# A nanobody against RQC P-site tRNA stabilizing factor

The starting design was a nanobody that met its target, the RQC P-site tRNA stabilizing factor from the Terrabacteria group, with all three CDR loops and part of its framework.

Starting design: QWQLVESGGGLVQAGGSLRLSCTASGFTYPIDVFGWYRQTAGNEREWVAFIFDGGIAIYADSVKGRFTISRDNAKNTVYLQMNSLKPEDTAVYYCAADFLSESDDPLYWGQGTPVTVSS

Target: MRVDKFLKVSRLIKRRTVANDAADAGRISVNGRVVKASYDVKIGDVIEIAFGGKTVQARVLSLDESPRKENAGEMYELL

Modelled complex:
């Protein structure tokens, strides 16, 4: 699953165009490396979103491409 | 021109509550991340909380369990509910905004709203 799609379907970033643009701006890292929006995430990957001198870290738990809204938060665990 | 306008600051006794608001206007795009910072004289601004447009919130350890950040996207407004206030929470509180599409990591700042917590 592309990282921009994962961010959107997991609701870490509400809109896919914002997730895509964030990756292009260098704000998205996976396992310590900045990635493009097309990066293919795997279960166990640690995604980092950089903003305001801080990061949010999330470990990927599942790759359901069509999660229900109430289950989207179960796709990751915040670290 | 863009604006971030804070309100809700004031004087409150220890143990009391305040609710801060910040309304964004004049930005070309919706705000991706709202935040609150605070500053005492002679010190750097201290991060308090962030909230993403999807509602995920993170907090500084010093305010966890006492402060709640929320946002109303239709009103382009972020809130900080401050409960169980302590004298050490006394500061000027600044609203901050970030756009994830920008490669620099600059925050847009409000002018600040002062909060005084008396013992």
């Amino acid at each position: 699953m592309r990282v921009d799609k994962f961010l959107k379907v997991s609701r870490l970033i509400k809109r896919r165009t914002v997730a895509n643009d964030a990756a292009d701006a260098g704000r998205i890292s996976v396992n310590g490396r900045v990635v493009k929006a097309s990066y293919d995430v795997k279960i166990g990957d640690v995604i980092e979103i950089a903003f305001g001198g801080k990061t949010v870290q999330a470990r990927v738990l599942s790759l359901d491409e069509s999660p229900r809204k109430e289950n989207a938060g179960e796709m990751y665990e915040l670290l | 021109q863009w604006q971030l306008v804070e309100s809700g600051g004031g004087l409150v006794q220890a143990g009391g509550s305040l609710r801060l608001s910040c309304t964004a206007s004049g930005f070309t795009y919706p705000i991706d991340v709202f935040g609150w910072y605070r500053q005492t004289a002679g010190n750097e601004r201290e991060w308090v909380a962030f909230i993403f447009d999807g509602g995920i919130a993170i907090y500084a350890d010093s305010v966890k369990g006492r402060f709640t950040i929320s946002r109303d996207n239709a009103k382009n407004t972020v809130y900080l509910q401050m409960n169980s206030l302590k004298p050490e929470d006394t500061a000027v509180y600044y609203c901050a905004a970030d756009f994830l599409s920008e490669s620099d990591d600059p925050l847009y700042w409000g002018q600040g709203t002062p909060v005084t917590v008396s013992s």

All structures and binding outcomes here were predicted computationally, not measured. Numbering is sequential along each chain.

In CDR3, Leu100 lay against target Ile13, Val18 and Ala22, while Asp98 and the loop's backbone held target Arg27. Binder Val33, Phe50, Phe52 and Ile58 surrounded target Phe51, and binder Asp32 and Asp53 formed salt bridges with target Arg15.

## CDR1 and the center of CDR3

The first step was Val33→Leu, at a binder residue that touched target Phe51. Predicted binding was essentially unchanged, and the start remained the running best. Leucine met the same ring, so its extra carbon apparently added little.

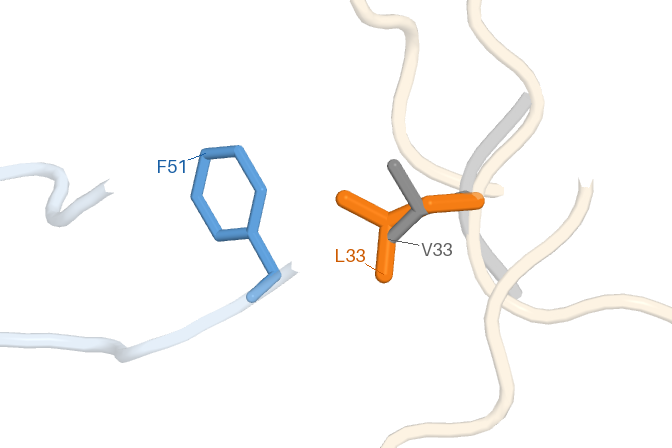
Val33→Leu beside target Phe51, with the old side chain gray, the new one orange and the target blue. Each close-up shows one of several predicted models, with close polar atoms joined by dashes; the text goes by what most predictions agree on, which may be fewer bonds.

Step 2 combined Pro30→Gln, Gly54→Ile and Leu100→Asn. The proline had grazed target Arg15 and the glycine target Lys14, while the leucine covered target Ile13, Val18 and Ala22. The set was predicted to diminish binding and was dropped. No reliable pose emerged. Placing a polar amide on a hydrophobic patch was one plausible cause.

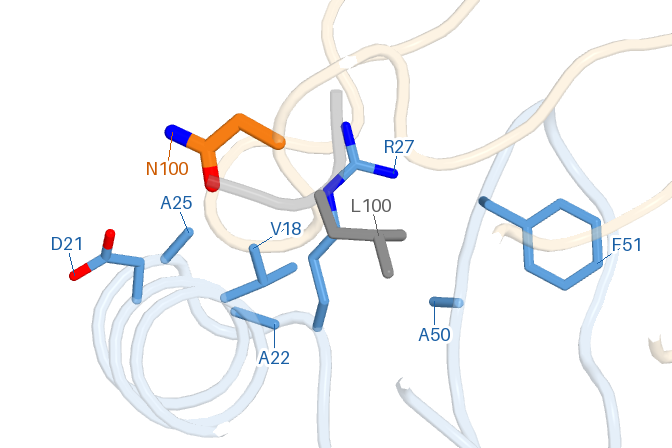
Leu100→Asn, overlaid on the earlier pose, near target Val18, Ala22 and Arg27.

Step 3 made Leu100→Asn alone, at that same patch. It was computed to be strongly unfavorable, and the nanobody again could not be placed with confidence. This swap was thus harmful by itself, probably because asparagine, though close to leucine in size, is costly to bury among nonpolar side chains.

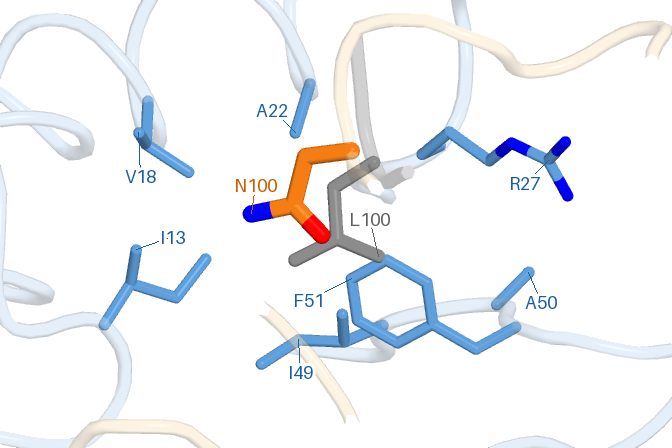
Leu100→Asn among target Ile13, Val18, Ala22 and Ile49.

## The rim near target Leu12 and Arg27

Step 4 brought Asp53→Ala, Ile56→Val and Asp104→Pro. Binder Asp53 had paired with target Arg15 and binder Ile56 had touched target Leu12, whereas Asp104 had no stable partner. The result was computed to be about neutral, so the running best stood. Alanine brushed target Lys14, valine stayed on target Leu12, and proline reached target Arg27. The salt bridge was apparently either dispensable or offset by the other swaps.

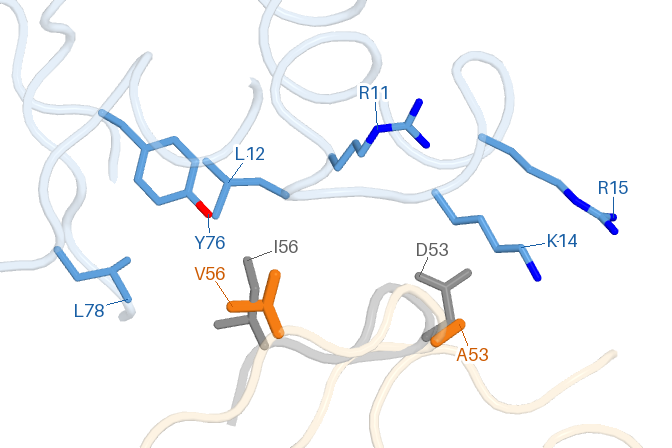
Ile56→Val and Asp53→Ala near target Leu12, Lys14 and Arg15.

In step 5, Ile56→Thr and Ser101→Ile replaced residues resting on target Leu12 and Asp21, respectively. The pair was predicted to diminish binding, and it yielded no dependable pose. Setting a hydroxyl beside leucine, or a hydrocarbon beside aspartate, could each have been a mismatch.

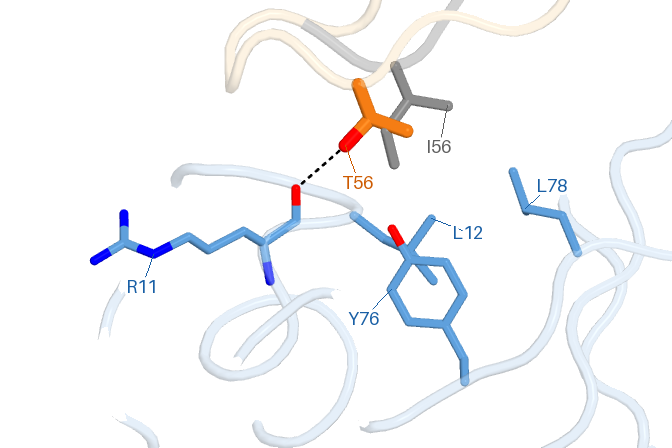
Ile56→Thr beside target Leu12, Tyr76 and Leu78.

Step 6 paired Val33→Ile, at the contact with target Phe51, with Asp105→Gln, where the aspartate had no lasting contact. This was computed to be favorable, and both swaps entered the running best. Isoleucine kept the ring contact, and glutamine lightly touched target Arg27. A branch close to the backbone may have fitted better than leucine had, but neither swap was tested alone.

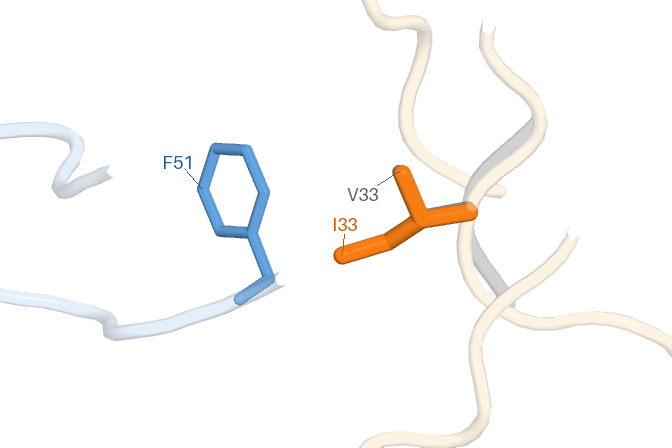
Val33→Ile against target Phe51.

## CDR2 and its CDR3 neighbors

Step 7 made Ile58→Val and Leu100→Glu. The isoleucine had leaned on target Phe51 and Val56, and the leucine on target Ile13, Val18 and Ala22. Together they were predicted to diminish binding sharply and were discarded. There was no trustworthy pose to inspect, but the earlier asparagine result made a charge in the hydrophobic patch the likelier cause.

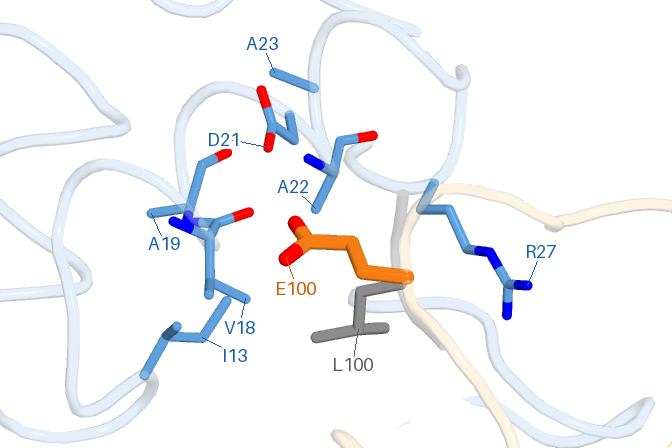
Leu100→Glu, superimposed on the earlier pose, near target Ile13, Val18 and Ala22.

Step 8 was the single swap Ile56→Leu, at the binder's contact with target Leu12. It was predicted to boost binding and was carried forward. The new side chain lay against target Leu78 instead. Since leucine and isoleucine are isomers, the benefit probably came from shape, with branching farther from the backbone suiting this edge.

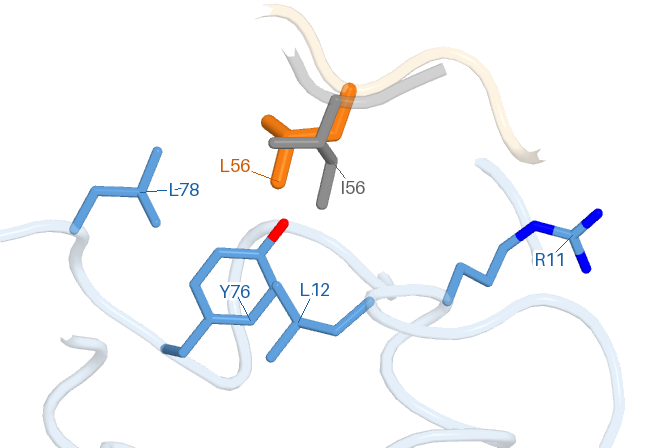
Ile56→Leu near target Leu12, Tyr76 and Leu78.

Step 9 introduced the aromatic swaps Ile58→Tyr, Ser101→Trp and Ser103→Tyr. The isoleucine had contacted target Phe51 and Val56, and the serines target Asp21 and Ala25, respectively. The combination was computed to be unfavorable and was set aside. The CDR3 rings kept the serines' partners, while binder Tyr58 held target Val56 but traded target Phe51 for Leu78. That shift, or the added bulk, may have been the cost.

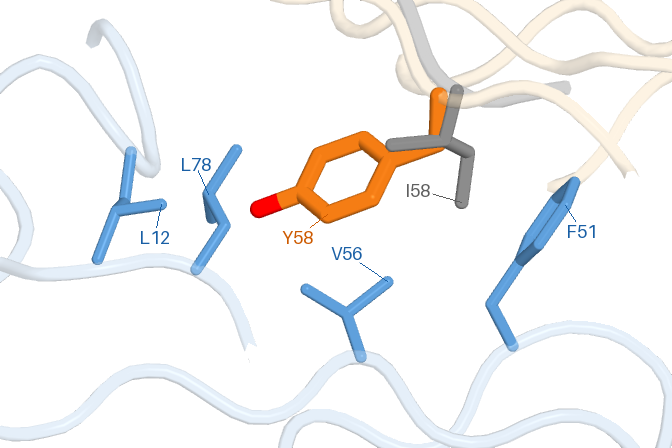
Ile58→Tyr beside target Phe51, Val56 and Leu78.

In step 10, Phe50→Trp and Phe52→Ile changed two binder rings on target Phe51, the first also touching target Lys54 and the second target Val56. These swaps were predicted to diminish binding. Both new residues still met target Phe51, with tryptophan now on target Gly52 and isoleucine on target Leu12, but binder Ile58 lost touch with the target ring. Redistributing the bulk may have spoiled a close fit.

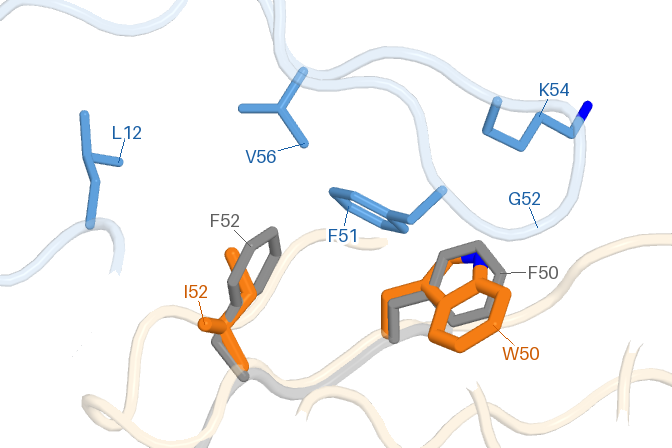
Phe50→Trp and Phe52→Ile around target Leu12, Phe51 and Gly52.

Step 11 tried Phe52→Tyr alone, adding a hydroxyl to the ring that touched target Phe51 and Val56. The swap was computed to be unfavorable, so phenylalanine stayed. Tyrosine left both partners for target Ile13, although binder Leu100 picked up target Phe51. The ring may have moved to avoid burying its polar tip.

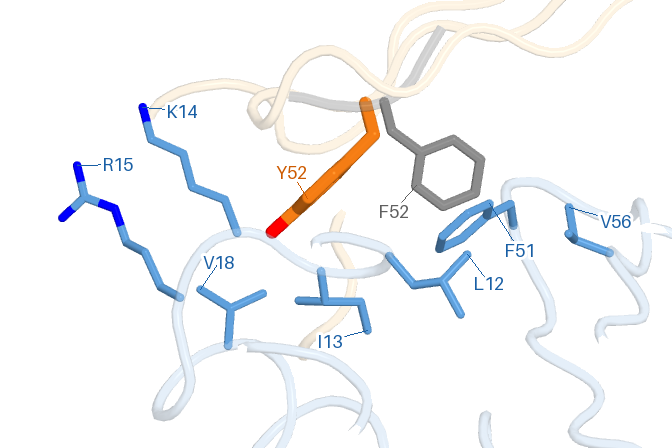
Phe52→Tyr near target Ile13, Phe51 and Val56.

## CDR3 along the target helix

Step 12 combined Leu100→Trp, Glu102→Ser and Ser103→Arg. In the running best, the leucine touched target Ile13, Val18 and Arg27, and the serine target Ala25. The backbones of binder Leu100 and Glu102 hydrogen-bonded to target Arg27. The set was predicted to boost binding, and all three swaps were kept.

Tryptophan retained leucine's partners and also reached target Ala22, Ile49 and Phe51. Both backbone bonds survived, and binder Arg103 stayed on target Ala25 while hydrogen-bonding to the backbone of target Asp24. Fuller occupation of the hydrophobic patch would fit the asparagine and glutamate results, though the credit could not be divided among the swaps.

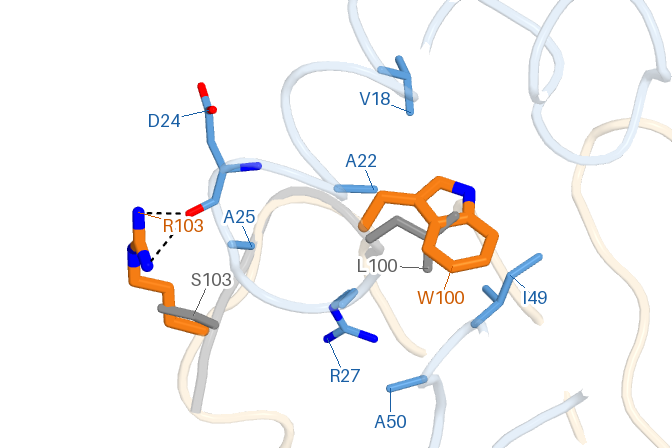
Leu100→Trp and Ser103→Arg with target Val18, Ala22, Asp24, Ala25 and Ile49.

## The target strands and their edges

Step 13 made Phe50→Ile, Arg103→Glu and Leu107→Arg. The phenylalanine had spanned target Phe51, Gly52 and Lys54, the arginine had engaged target Asp24 and Ala25, and the leucine had rested on target Gly52. The outcome was computed to be highly unfavorable. Isoleucine reached only target Phe51, glutamate bonded to target Arg27 through its backbone, and the new arginine found no steady partner. Binder Tyr37 and Asp98 also lost their hydrogen bonds to target Gly52, suggesting that the fit around that turn had loosened. None of the swaps was kept.

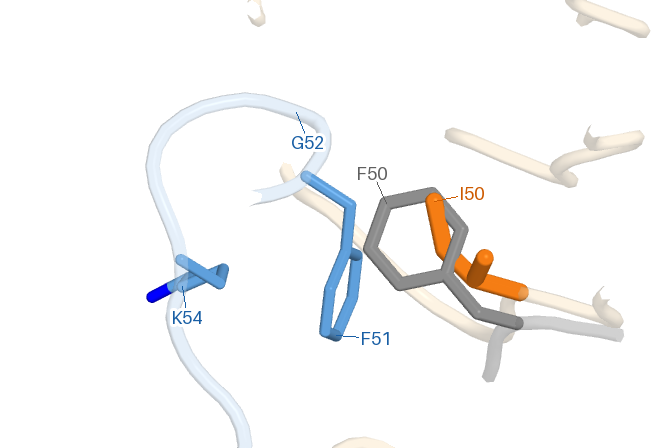
Phe50→Ile beside target Phe51, Gly52 and Lys54.

Step 14 paired Leu56→Ile with Gln105→Glu. By then the leucine only skimmed target Leu12, Tyr76 and Leu78, and the glutamine had no consistent contact. The pair was predicted to diminish binding and was dropped. Isoleucine grazed target Arg11, Leu12 and Tyr76, while glutamate settled against target Arg27 and binder Trp100 lost its packing there. The result agreed with the preference for leucine in step 8, though glutamate may have contributed.

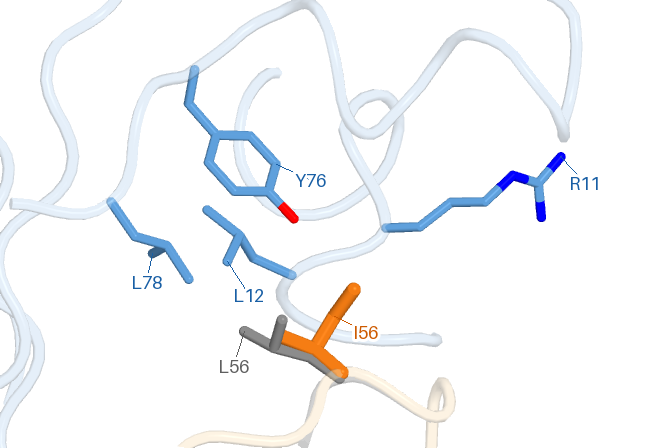
Leu56→Ile near target Arg11, Leu12, Tyr76 and Leu78.

In step 15, Phe50→Leu replaced the ring lying across target Phe51, Gly52 and Lys54, and Leu56→Val shortened the side chain near target Leu12, Tyr76 and Leu78. This was predicted to diminish binding greatly. Leucine kept only target Phe51, valine met target Leu12, and binder Ile58 exchanged target Phe51 for Leu78. As with isoleucine at binder position 50, a smaller aliphatic group seemed unable to replace the ring's broad face, although neither swap was isolated.

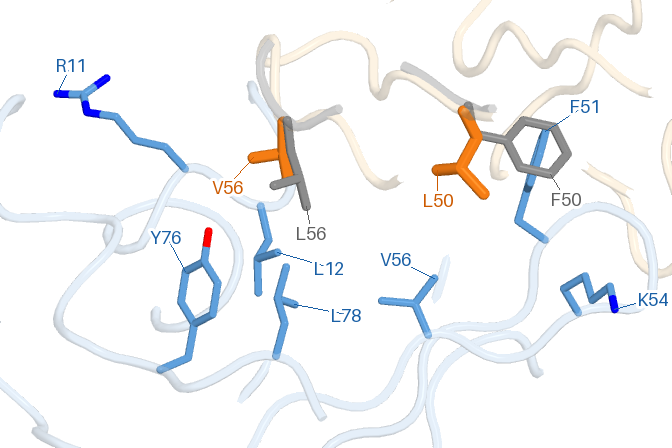
Phe50→Leu and Leu56→Val near target Leu12, Phe51, Lys54 and Leu78.

Step 16 made Asp32→Glu and Phe52→Asp. In the running best, the aspartate just reached target Val18 and the phenylalanine sat against target Phe51. The pair was computed to be very unfavorable, and no credible pose was found. Since even tyrosine had fared poorly at binder position 52, a carboxylate there was the likelier problem.

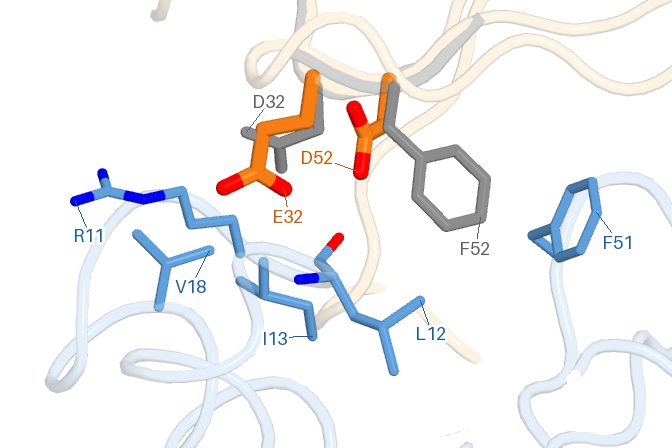
Phe52→Asp and Asp32→Glu, placed on the earlier pose, near target Leu12, Val18 and Phe51.

## The whole interface

The overall best was the design from step 12, carrying Val33→Ile, Ile56→Leu, Leu100→Trp, Glu102→Ser, Ser103→Arg and Asp105→Gln. Together these were predicted to boost binding greatly over the start, with moderate confidence in the modelled interface.

Final design: QWQLVESGGGLVQAGGSLRLSCTASGFTYPIDIFGWYRQTAGNEREWVAFIFDGGLAIYADSVKGRFTISRDNAKNTVYLQMNSLKPEDTAVYYCAADFWSSRDQPLYWGQGTPVTVSS

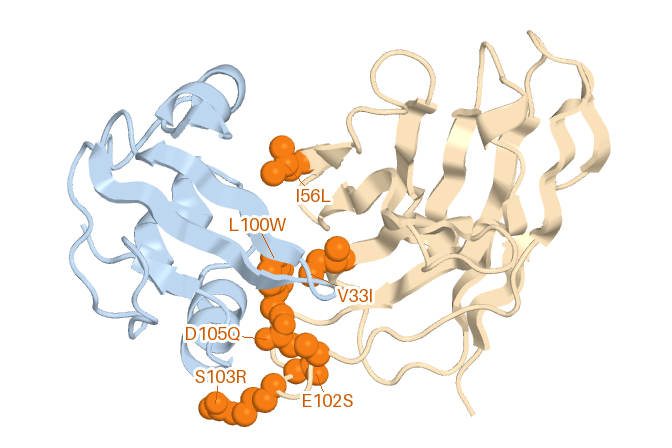
The final complex, with the target pale blue, the binder pale orange and side chains that differ from the start as orange spheres.

The predictions favored a large hydrophobic residue at binder position 100, with tryptophan spanning the target's helix and strand in the best design. Around target Phe51, they favored phenylalanine at binder positions 50 and 52, supported by isoleucine at 33 and 58, with leucine over isoleucine nearby at 56. The polar anchors were binder Asp98 and the CDR3 backbone on target Arg27, binder Tyr37 and Asp98 on the backbone of target Gly52, and binder Arg103 on the backbone of target Asp24.

The clearest things to avoid were polar or charged groups at binder positions 100 and 52. Resizing binder Phe50 or Ile58 was also disfavored, although that evidence came only from combined swaps.